Side-chain recognition between a nanobody and a SnoaL-like protein

The target is a SnoaL-like domain-containing protein from unclassified Candidatus Saccharibacteria.

Target sequence: MSSNGKFDIKNLKRAWESGDVSQLMANYAEGFKQTEMDASTPPSNPRLRTRQQFADVVESGLARGAKMTLSNLVPGQKQAAYGFSCLMPSGVKMVGNTILELKNGKIIKDTTVQVLDK

Starting nanobody, numbered sequentially along the chain: QVKLEESGGGLVQAGGSLRLSCAASGSISDDYHIGWFRQAPGKEREFVADIDLSDDRTYYADSVKGRFTIYRDNYKNTVYLQMNSLKPEDTAVYYCNAFSVPGSTAYWGQGTQVTVSS

Co-folded model of the target and the binder:
Amino acid sequence: MSSNGKFDIKNLKRAWESGDVSQLMANYAEGFKQTEMDASTPPSNPRLRTRQQFADVVESGLARGAKMTLSNLVPGQKQAAYGFSCLMPSGVKMVGNTILELKNGKIIKDTTVQVLDK
Amino acid sequence: QVKLEESGGGLVQAGGSLRLSCAASGSISDDYHIGWFRQAPGKEREFVADIDLSDDRTYYADSVKGRFTIYRDNYKNTVYLQMNSLKPEDTAVYYCNAFSVPGSTAYWGQGTQVTVSS
């Protein structure tokens, strides 16, 4: 969240790692869209989420104890990027990379590629 | 497509019991969790209980441990939340949620009202 219209990727990292969905979603613009790709959602049929669908998935995971760790932060004001790992209490793990597009200090687009260890 | 329908809510006196049902229509793979969340007026939605469909492992919020039990019916695609020793603080709209970690779509039901009177 940026109170002066500037995007701060360290604030995004803190929000993800806190697990506070409201704090996290404050970084995402109303028209936000996510594209997510992995082995089950390849480029020919990626998973597309609206802001609300993204919030729903994030809430579902974080509330169940998903632990997100952001790394390899690449700051910027038009684009930004980070790597992440996610660990569920069950032991399920995923790692990935996300590229963000930014406007007026808010995230308008997320493109994520990830690998899952089942 | 999966649709979730909650039922079993109602008005009950403190100390009483209710059983909520979450019926899922459509195909849900065994790597999904089905769980319950609740939201009281003016509060954020909070996790209550969860069951892993692959091995029936269960998880509970501390506030409901020992009073609530989540389980599923072997013959139906239905998950139940048995709520015993109900307290006024359990008053909320209860939502069923289906979630899988890997590239999942999260599904939410419409909610069922539970009101616990003193």
């Amino acid at each position: 969240m940026s109170s002066n219209g500037k995007f701060d990727i360290k604030n995004l990292k803190r929000a993800w790692e806190s697990g506070d969905v409201s704090q996290l979603m404050a970084n995402y613009a109303e028209g936000f869209k996510q594209t997510e790709m992995d082995a089950s959602t390849p480029p020919s049929n990626p998973r597309l989420r609206t802001r609300q669908q993204f919030a729903d998935v994030v809430e579902s995971g974080l509330a169940r104890g998903a632990k997100m760790t952001l790394s390899n932060l690449v700051p910027g004001q038009k684009q930004a990027a980070y790597g992440f790992s996610c660990l569920m209490p069950s032991g399920v793990k995923m790692v990935g990379n996300t590229i963000l597009e930014l406007k007026n200090g808010k995230i308008i687009k997320d493109t994520t590629v990830q690998v899952l260890d089942k | 497509q999966v649709k979730l329908e909650e039922s079993g809510g109602g008005l009950v006196q403190a100390g009483g019991s209710l059983r909520l049902s979450c019926a899922a229509s459509g195909s849900i793979s065994d790597d999904y969790h089905i769980g319950w969340f609740r939201q009281a007026p003016g509060k954020e939605r909070e996790f209550v209980a969860d069951i892993d469909l692959s091995d029936d492992r269960t998880y509970y919020a501390d506030s409901v441990k020992g009073r609530f039990t989540i389980y599923r019916d072997n013959y139906k695609n239905t998950v139940y939340l048995q709520m015993n020793s109900l307290k006024p603080e359990d008053t909320a709209v209860y939502y069923c949620n289906a979630f899988s970690v890997p590239g999942s779509t999260a599904y939410w039901g419409q909610g069922t009202q539970v009101t616990v009177s003193s």

All structures and binding outcomes described here are computed predictions, not measurements.

The substitution P102→I, in the binder's CDR3, likely favors complex formation. Proline only grazes L116 on a target strand, whereas isoleucine rests against it. A closer fit between two aliphatic side chains probably explains the gain. This mutant becomes the parent, the design on which further substitutions are made and judged.

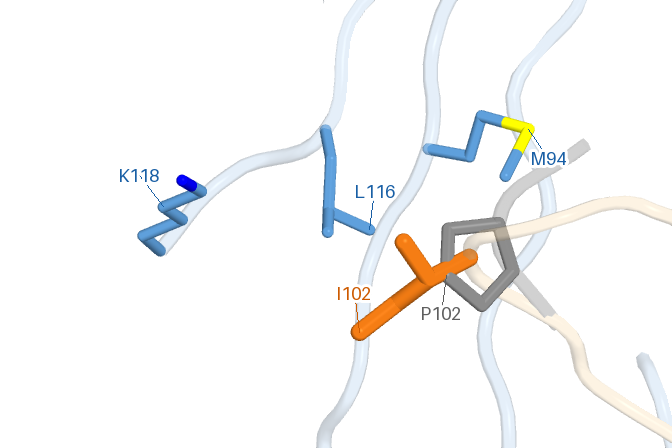
P102→I near target M94, L116 and K118, with the old side chain in gray, the new one in orange and target residues in blue. These views use one predicted model apiece and draw its polar contacts as dashes; the text goes by what most predictions agree on, which may be fewer bonds.

Following N97→Q, the target is predicted to be bound far worse than by the parent. N97, in CDR3, hydrogen-bonds to S60 and R64 on a target helix and also makes a backbone hydrogen bond with R64. Glutamine keeps both partners but loses the backbone bond, and nearby contacts rearrange, with binder F99 leaving target M88. The amide apparently needs the shorter reach of asparagine.

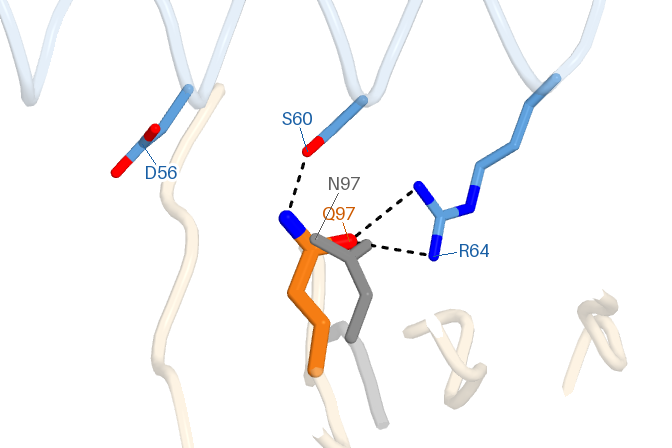
N97→Q beside target D56, S60 and R64.

The A106→W mutant is expected to lose much of its affinity for the target. In the parent, this CDR3 alanine lies against target D56 and V57. The mutant cannot be placed reliably on the target, plausibly because an indole ring does not fit where a methyl group sat.

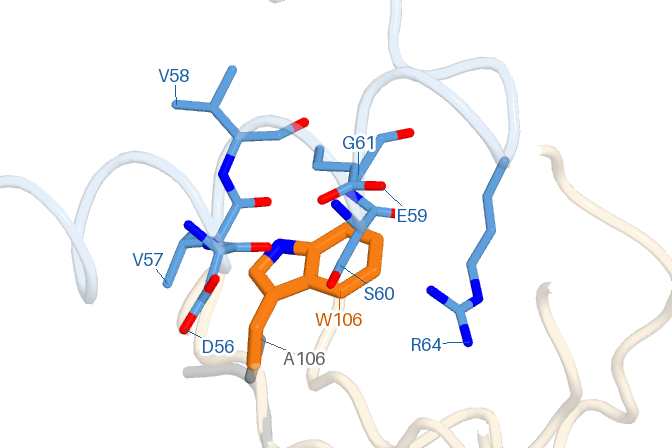
A106→W overlaid on the parent's pose, with target residues D56 to G61 and R64.

Following D50→S/F99→I, the binder is predicted to hold the target far less tightly. D50, in CDR2, forms a salt bridge with target R64, while F99, in CDR3, lies across target S60, G61, R64 and M88. The mutant lacks both the charge and the ring, and no dependable binding geometry emerges. Either loss could be responsible.

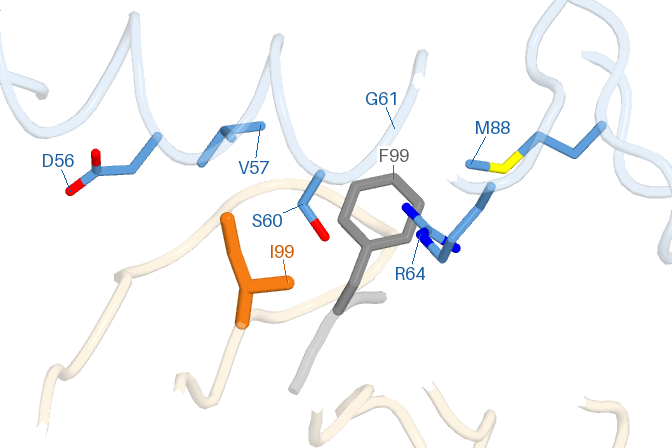
F99→I among target V57, S60, G61, R64 and M88.

In mutant H33→W/N97→Y/A106→F, predicted binding is greatly diminished. H33, in CDR1, normally leans on target R64, and binder N97 and A106 meet the same helical stretch. Three larger aromatic groups may crowd this surface, although the modelled complex is too uncertain to show how.

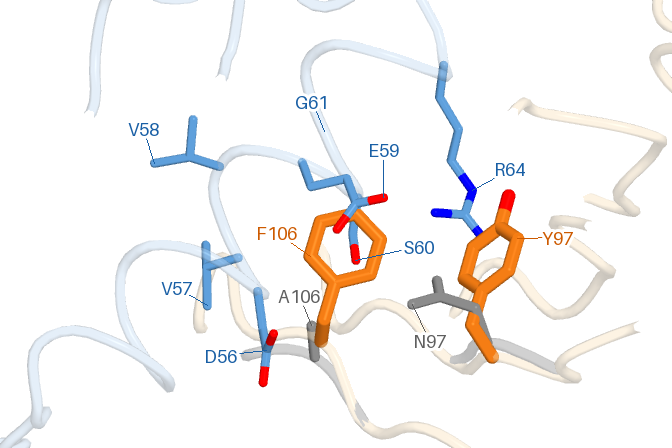
A106→F and N97→Y superimposed on the parent's pose, near target D56, V57, S60 and R64.

It seems that D50→E/R57→K, placed in the parent's CDR2, is unfavorable to modelled binding. Glutamate preserves the salt bridge to target R64 but no longer packs against it, and R64 also loses its packing with binder H33 and its backbone hydrogen bond with binder N97. Lysine gives up a marginal contact with target S90. The longer acid may unsettle the groups around R64, suggesting that charge alone is insufficient.

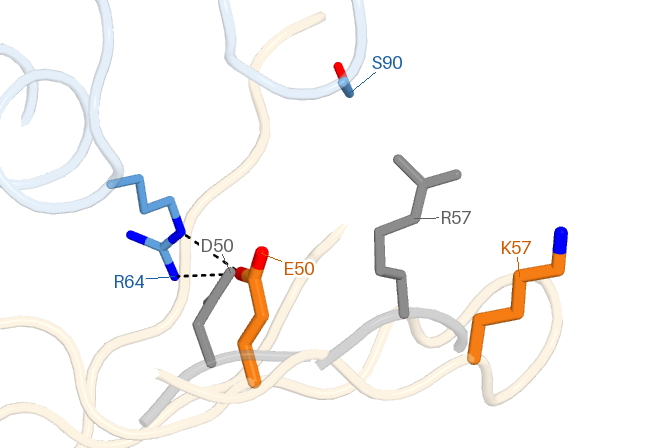
D50→E and R57→K with target R64 and S90.

R57→V/G103→L likely promotes formation of the complex. Valine makes no lasting target contact where arginine brushed target S90, and leucine, in CDR3, retains glycine's backbone hydrogen bond to target R47. The contacts do not explain the gain, and neither substitution can be credited alone. Both pass into the new parent.

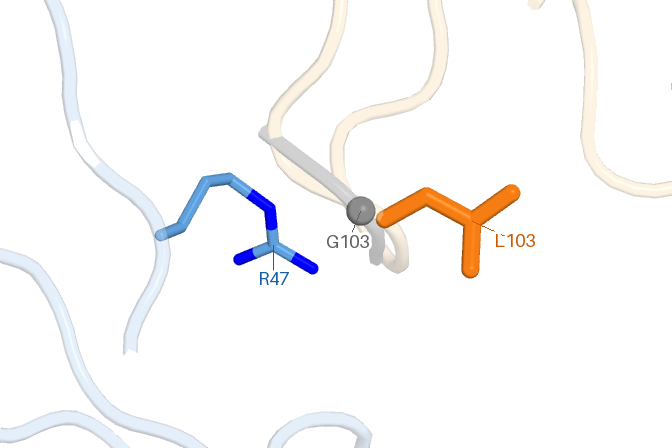
G103→L next to target R47.

After D50→W, the target is expected to be bound much more weakly than by the parent. Tryptophan cannot replace the salt bridge to target R64, and the mutant finds no convincing position on the target. Lost charge and added bulk may both contribute.

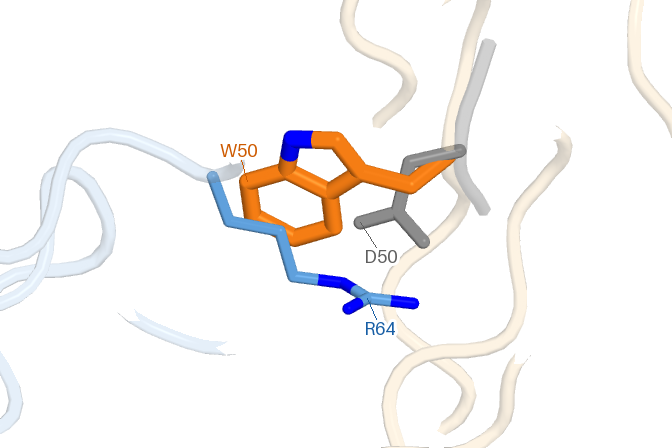
D50→W beside target R64.

The H33→I/V101→P mutant is predicted to lose affinity. Binder position 33 only skims target R64 with either side chain. In CDR3, V101 contacts target M88 and V92, whereas proline reaches only M88, and binder N97 loses its backbone hydrogen bond with R64. Proline may constrain the loop in a less suitable shape.

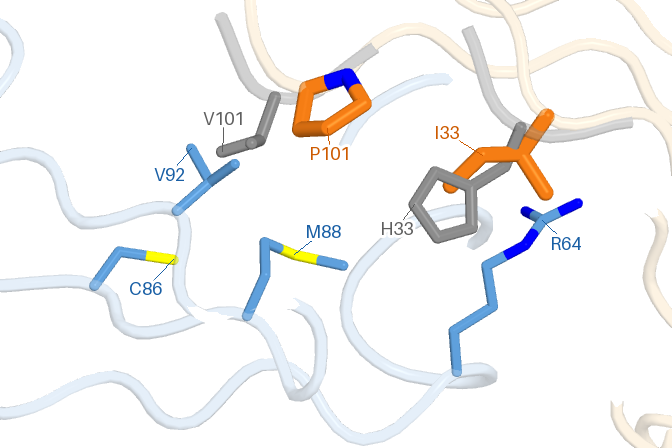
V101→P and H33→I with target R64, C86, M88 and V92.

With N97→W/F99→N/I102→F, the binder is expected to attach far less tightly. The substitutions remove the amide that bonds to target S60 and R64, replace the neighboring ring with a small polar group, and enlarge the residue facing target L116. No reliable complex is obtained, so their effects cannot be separated.

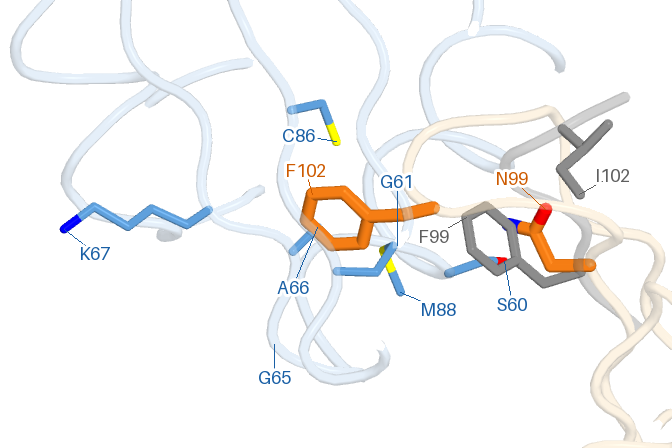
I102→F and F99→N laid onto the parent's pose, with target S60, G61, A66 and M88.

For mutant N97→W/F99→Q/S104→D, computed binding is sharply reduced. Binder N97 and F99 are again replaced, now along with CDR3 residue S104, which makes a hydrogen bond to target Q114 and a backbone hydrogen bond with target R49. The mutant's placement is uncertain, but disruption at positions 97 and 99 could be explanation enough.

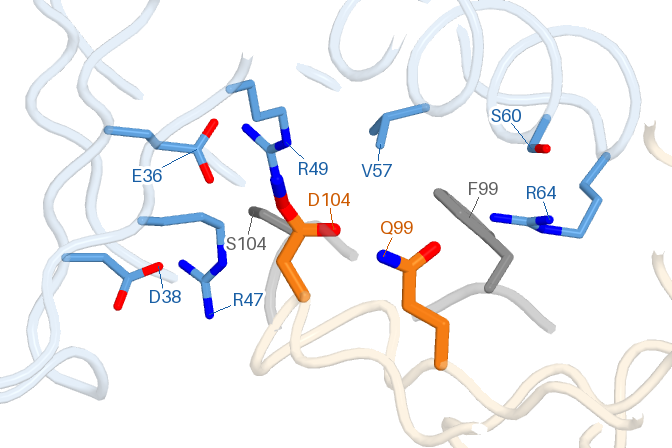
S104→D and F99→Q near target E36, R47, R49, S60 and R64.

D31→K/H33→N/V101→A, introduced into the parent, appears favorable to predicted binding. In CDR1, position 31 has no steady target contact before or after, and position 33 still only grazes target R64. A101 keeps target M88 and releases V92, so the V92 contact seems dispensable. Elsewhere, binder E44 no longer sits close to the like-charged target D20. Relief of that repulsion may help, but it cannot be traced to one substitution. All three are carried forward.

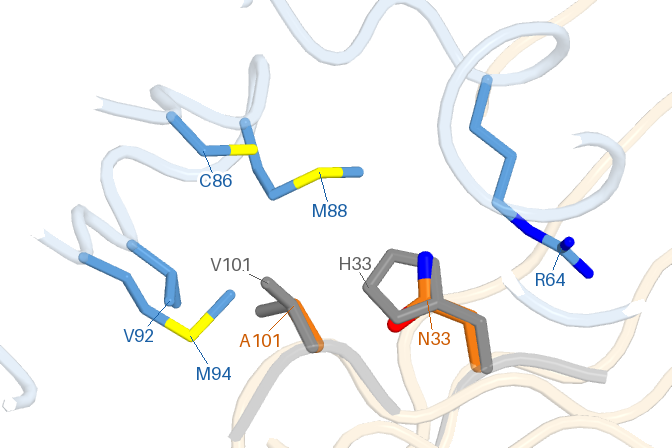
V101→A and H33→N with target R64, M88, V92 and M94.

F99→I likely disfavors complex formation, and strongly. Isoleucine still touches target S60 and R64 but misses G61 and M88. The loop also readjusts: binder L103 replaces A101 against M88 and loses its backbone hydrogen bond with target R47, while binder S104 loses a hydrogen bond to target E36. The flat ring seems to span helix and strand in a way that a branched aliphatic group cannot.

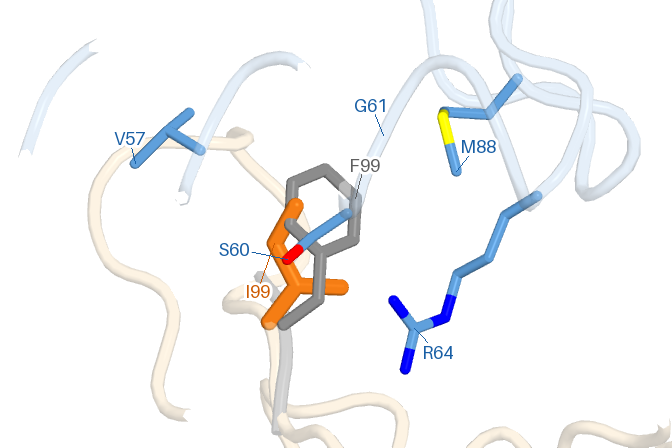
F99→I facing target V57, S60, G61, R64 and M88.

Following F99→L/I102→V/L103→Y, the target is predicted to be bound far more poorly than by the parent. L99 loses target G61 and M88, while V102 maintains contact with target L116. Y103 settles against target G61, A66 and M88 but forfeits the backbone hydrogen bond with target R47. A ring supplied from elsewhere in the loop apparently does not make up for F99.

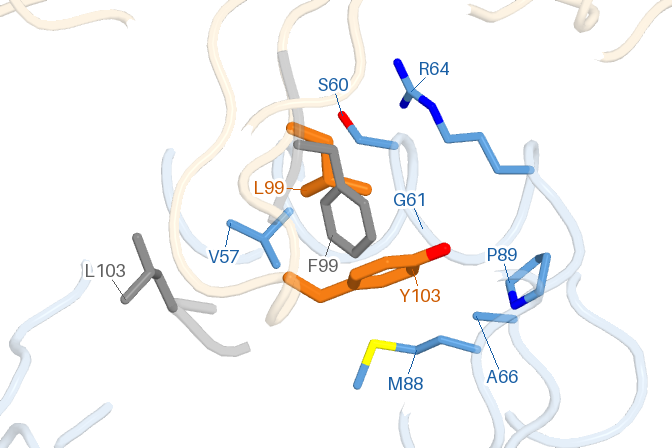
F99→L and L103→Y among target S60, G61, R64, A66 and M88.

The A101→D/A106→G mutant is expected to suffer a large loss of affinity. D101 stays against target M88 and adds a hydrogen bond to target S90, but G106 lacks the methyl group that rested on target V57. The binder shifts, losing the packing of its F47 and D50 on target R64 and of its I102 on target L116. A charge beside a nonpolar patch, the missing methyl, or both may outweigh the new bond.

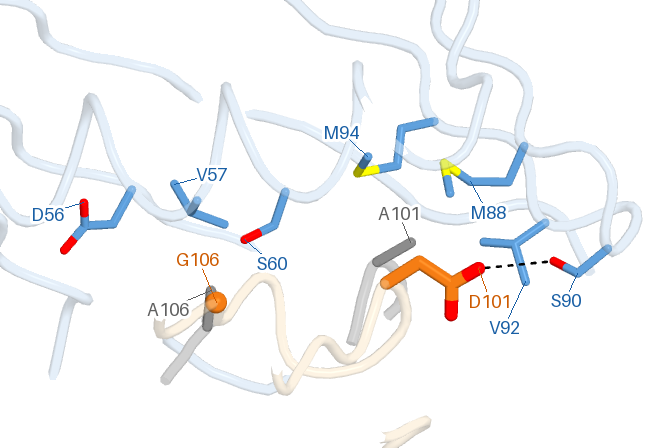
A101→D and A106→G with target D56, V57, S60, M88 and S90.

After L103→Y/A106→W, the nanobody is predicted to bind much less tightly. In the parent these positions provide the backbone hydrogen bond with target R47 and the close fit against target V57. The mutant has no trustworthy bound arrangement. Since A106→W was very damaging alone, tryptophan is a sufficient suspect.

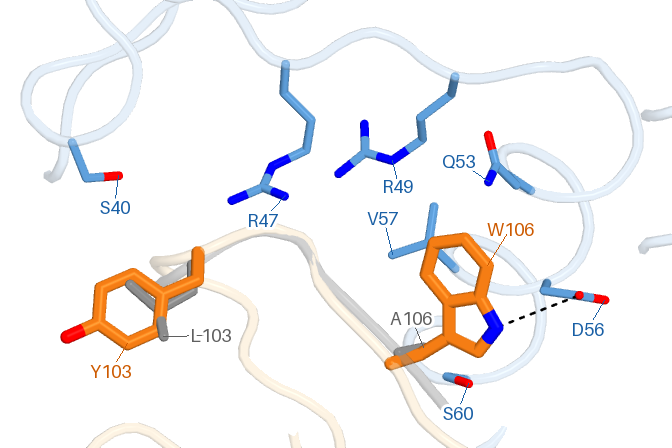
A106→W and L103→Y overlaid on the parent's pose, near target R47, R49, D56 and V57.

It seems that F99→L, placed alone in the parent, is unfavorable to computed binding. Leucine keeps target S60 and R64 but loses G61 and M88, and the loop's hydrogen bonds to target R47 and E36 disappear. The penalty is smaller than with isoleucine, a difference that their similar contacts leave unexplained.

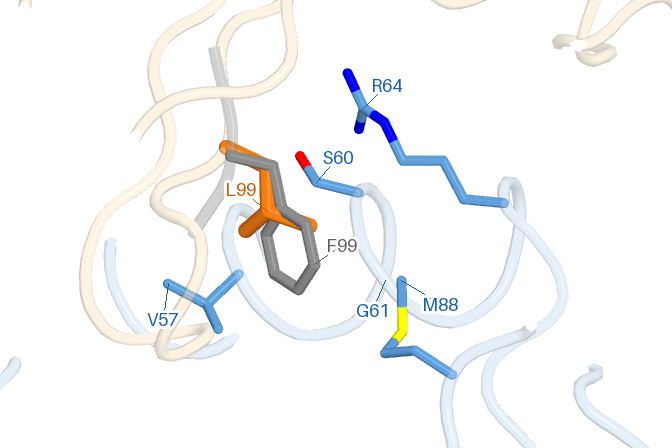
F99→L facing target V57, S60, G61, R64 and M88.

The best design carries D31→K/H33→N/R57→V/V101→A/P102→I/G103→L. It is predicted to bind far better than the starting nanobody, and its interface is modelled with confidence.

Final sequence: QVKLEESGGGLVQAGGSLRLSCAASGSISDKYNIGWFRQAPGKEREFVADIDLSDDVTYYADSVKGRFTIYRDNYKNTVYLQMNSLKPEDTAVYYCNAFSAILSTAYWGQGTQVTVSS

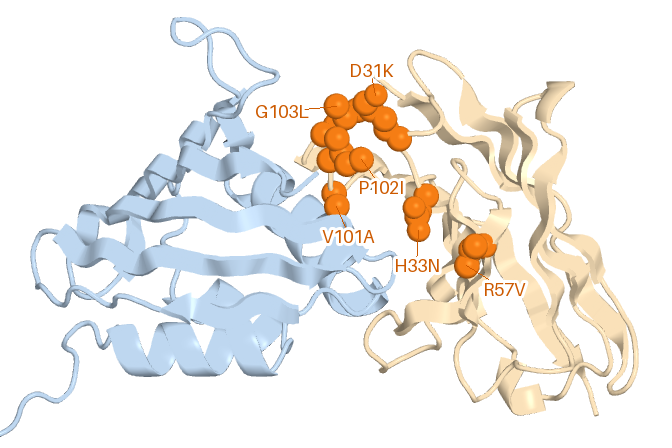
The final complex, with the target in pale blue, the binder in pale orange and side chains that differ from the start as orange spheres.

The predictions favor a binder that fits closely around target R64 and its helix, with a short acid at binder position 50, a short amide at 97, and a phenyl ring at 99 that also reaches target M88. Binder framework residues complete this face, with F37 and F47 on target A63, R45 paired with target E59, and W108 against target D56 and E59.

Along the rest of CDR3, the favored design has alanine at 101 against target M88, isoleucine at 102 against target L116, and alanine at 106 against target V57, while positions 103 and 104 keep backbone hydrogen bonds with target R47 and R49. The predictions argue against lengthening the side chains at 50 or 97, exchanging the ring at 99 for an aliphatic group, or adding bulk at 106. Proline or aspartate at 101 and glycine at 106 also look unfavorable, although each appears only alongside another substitution.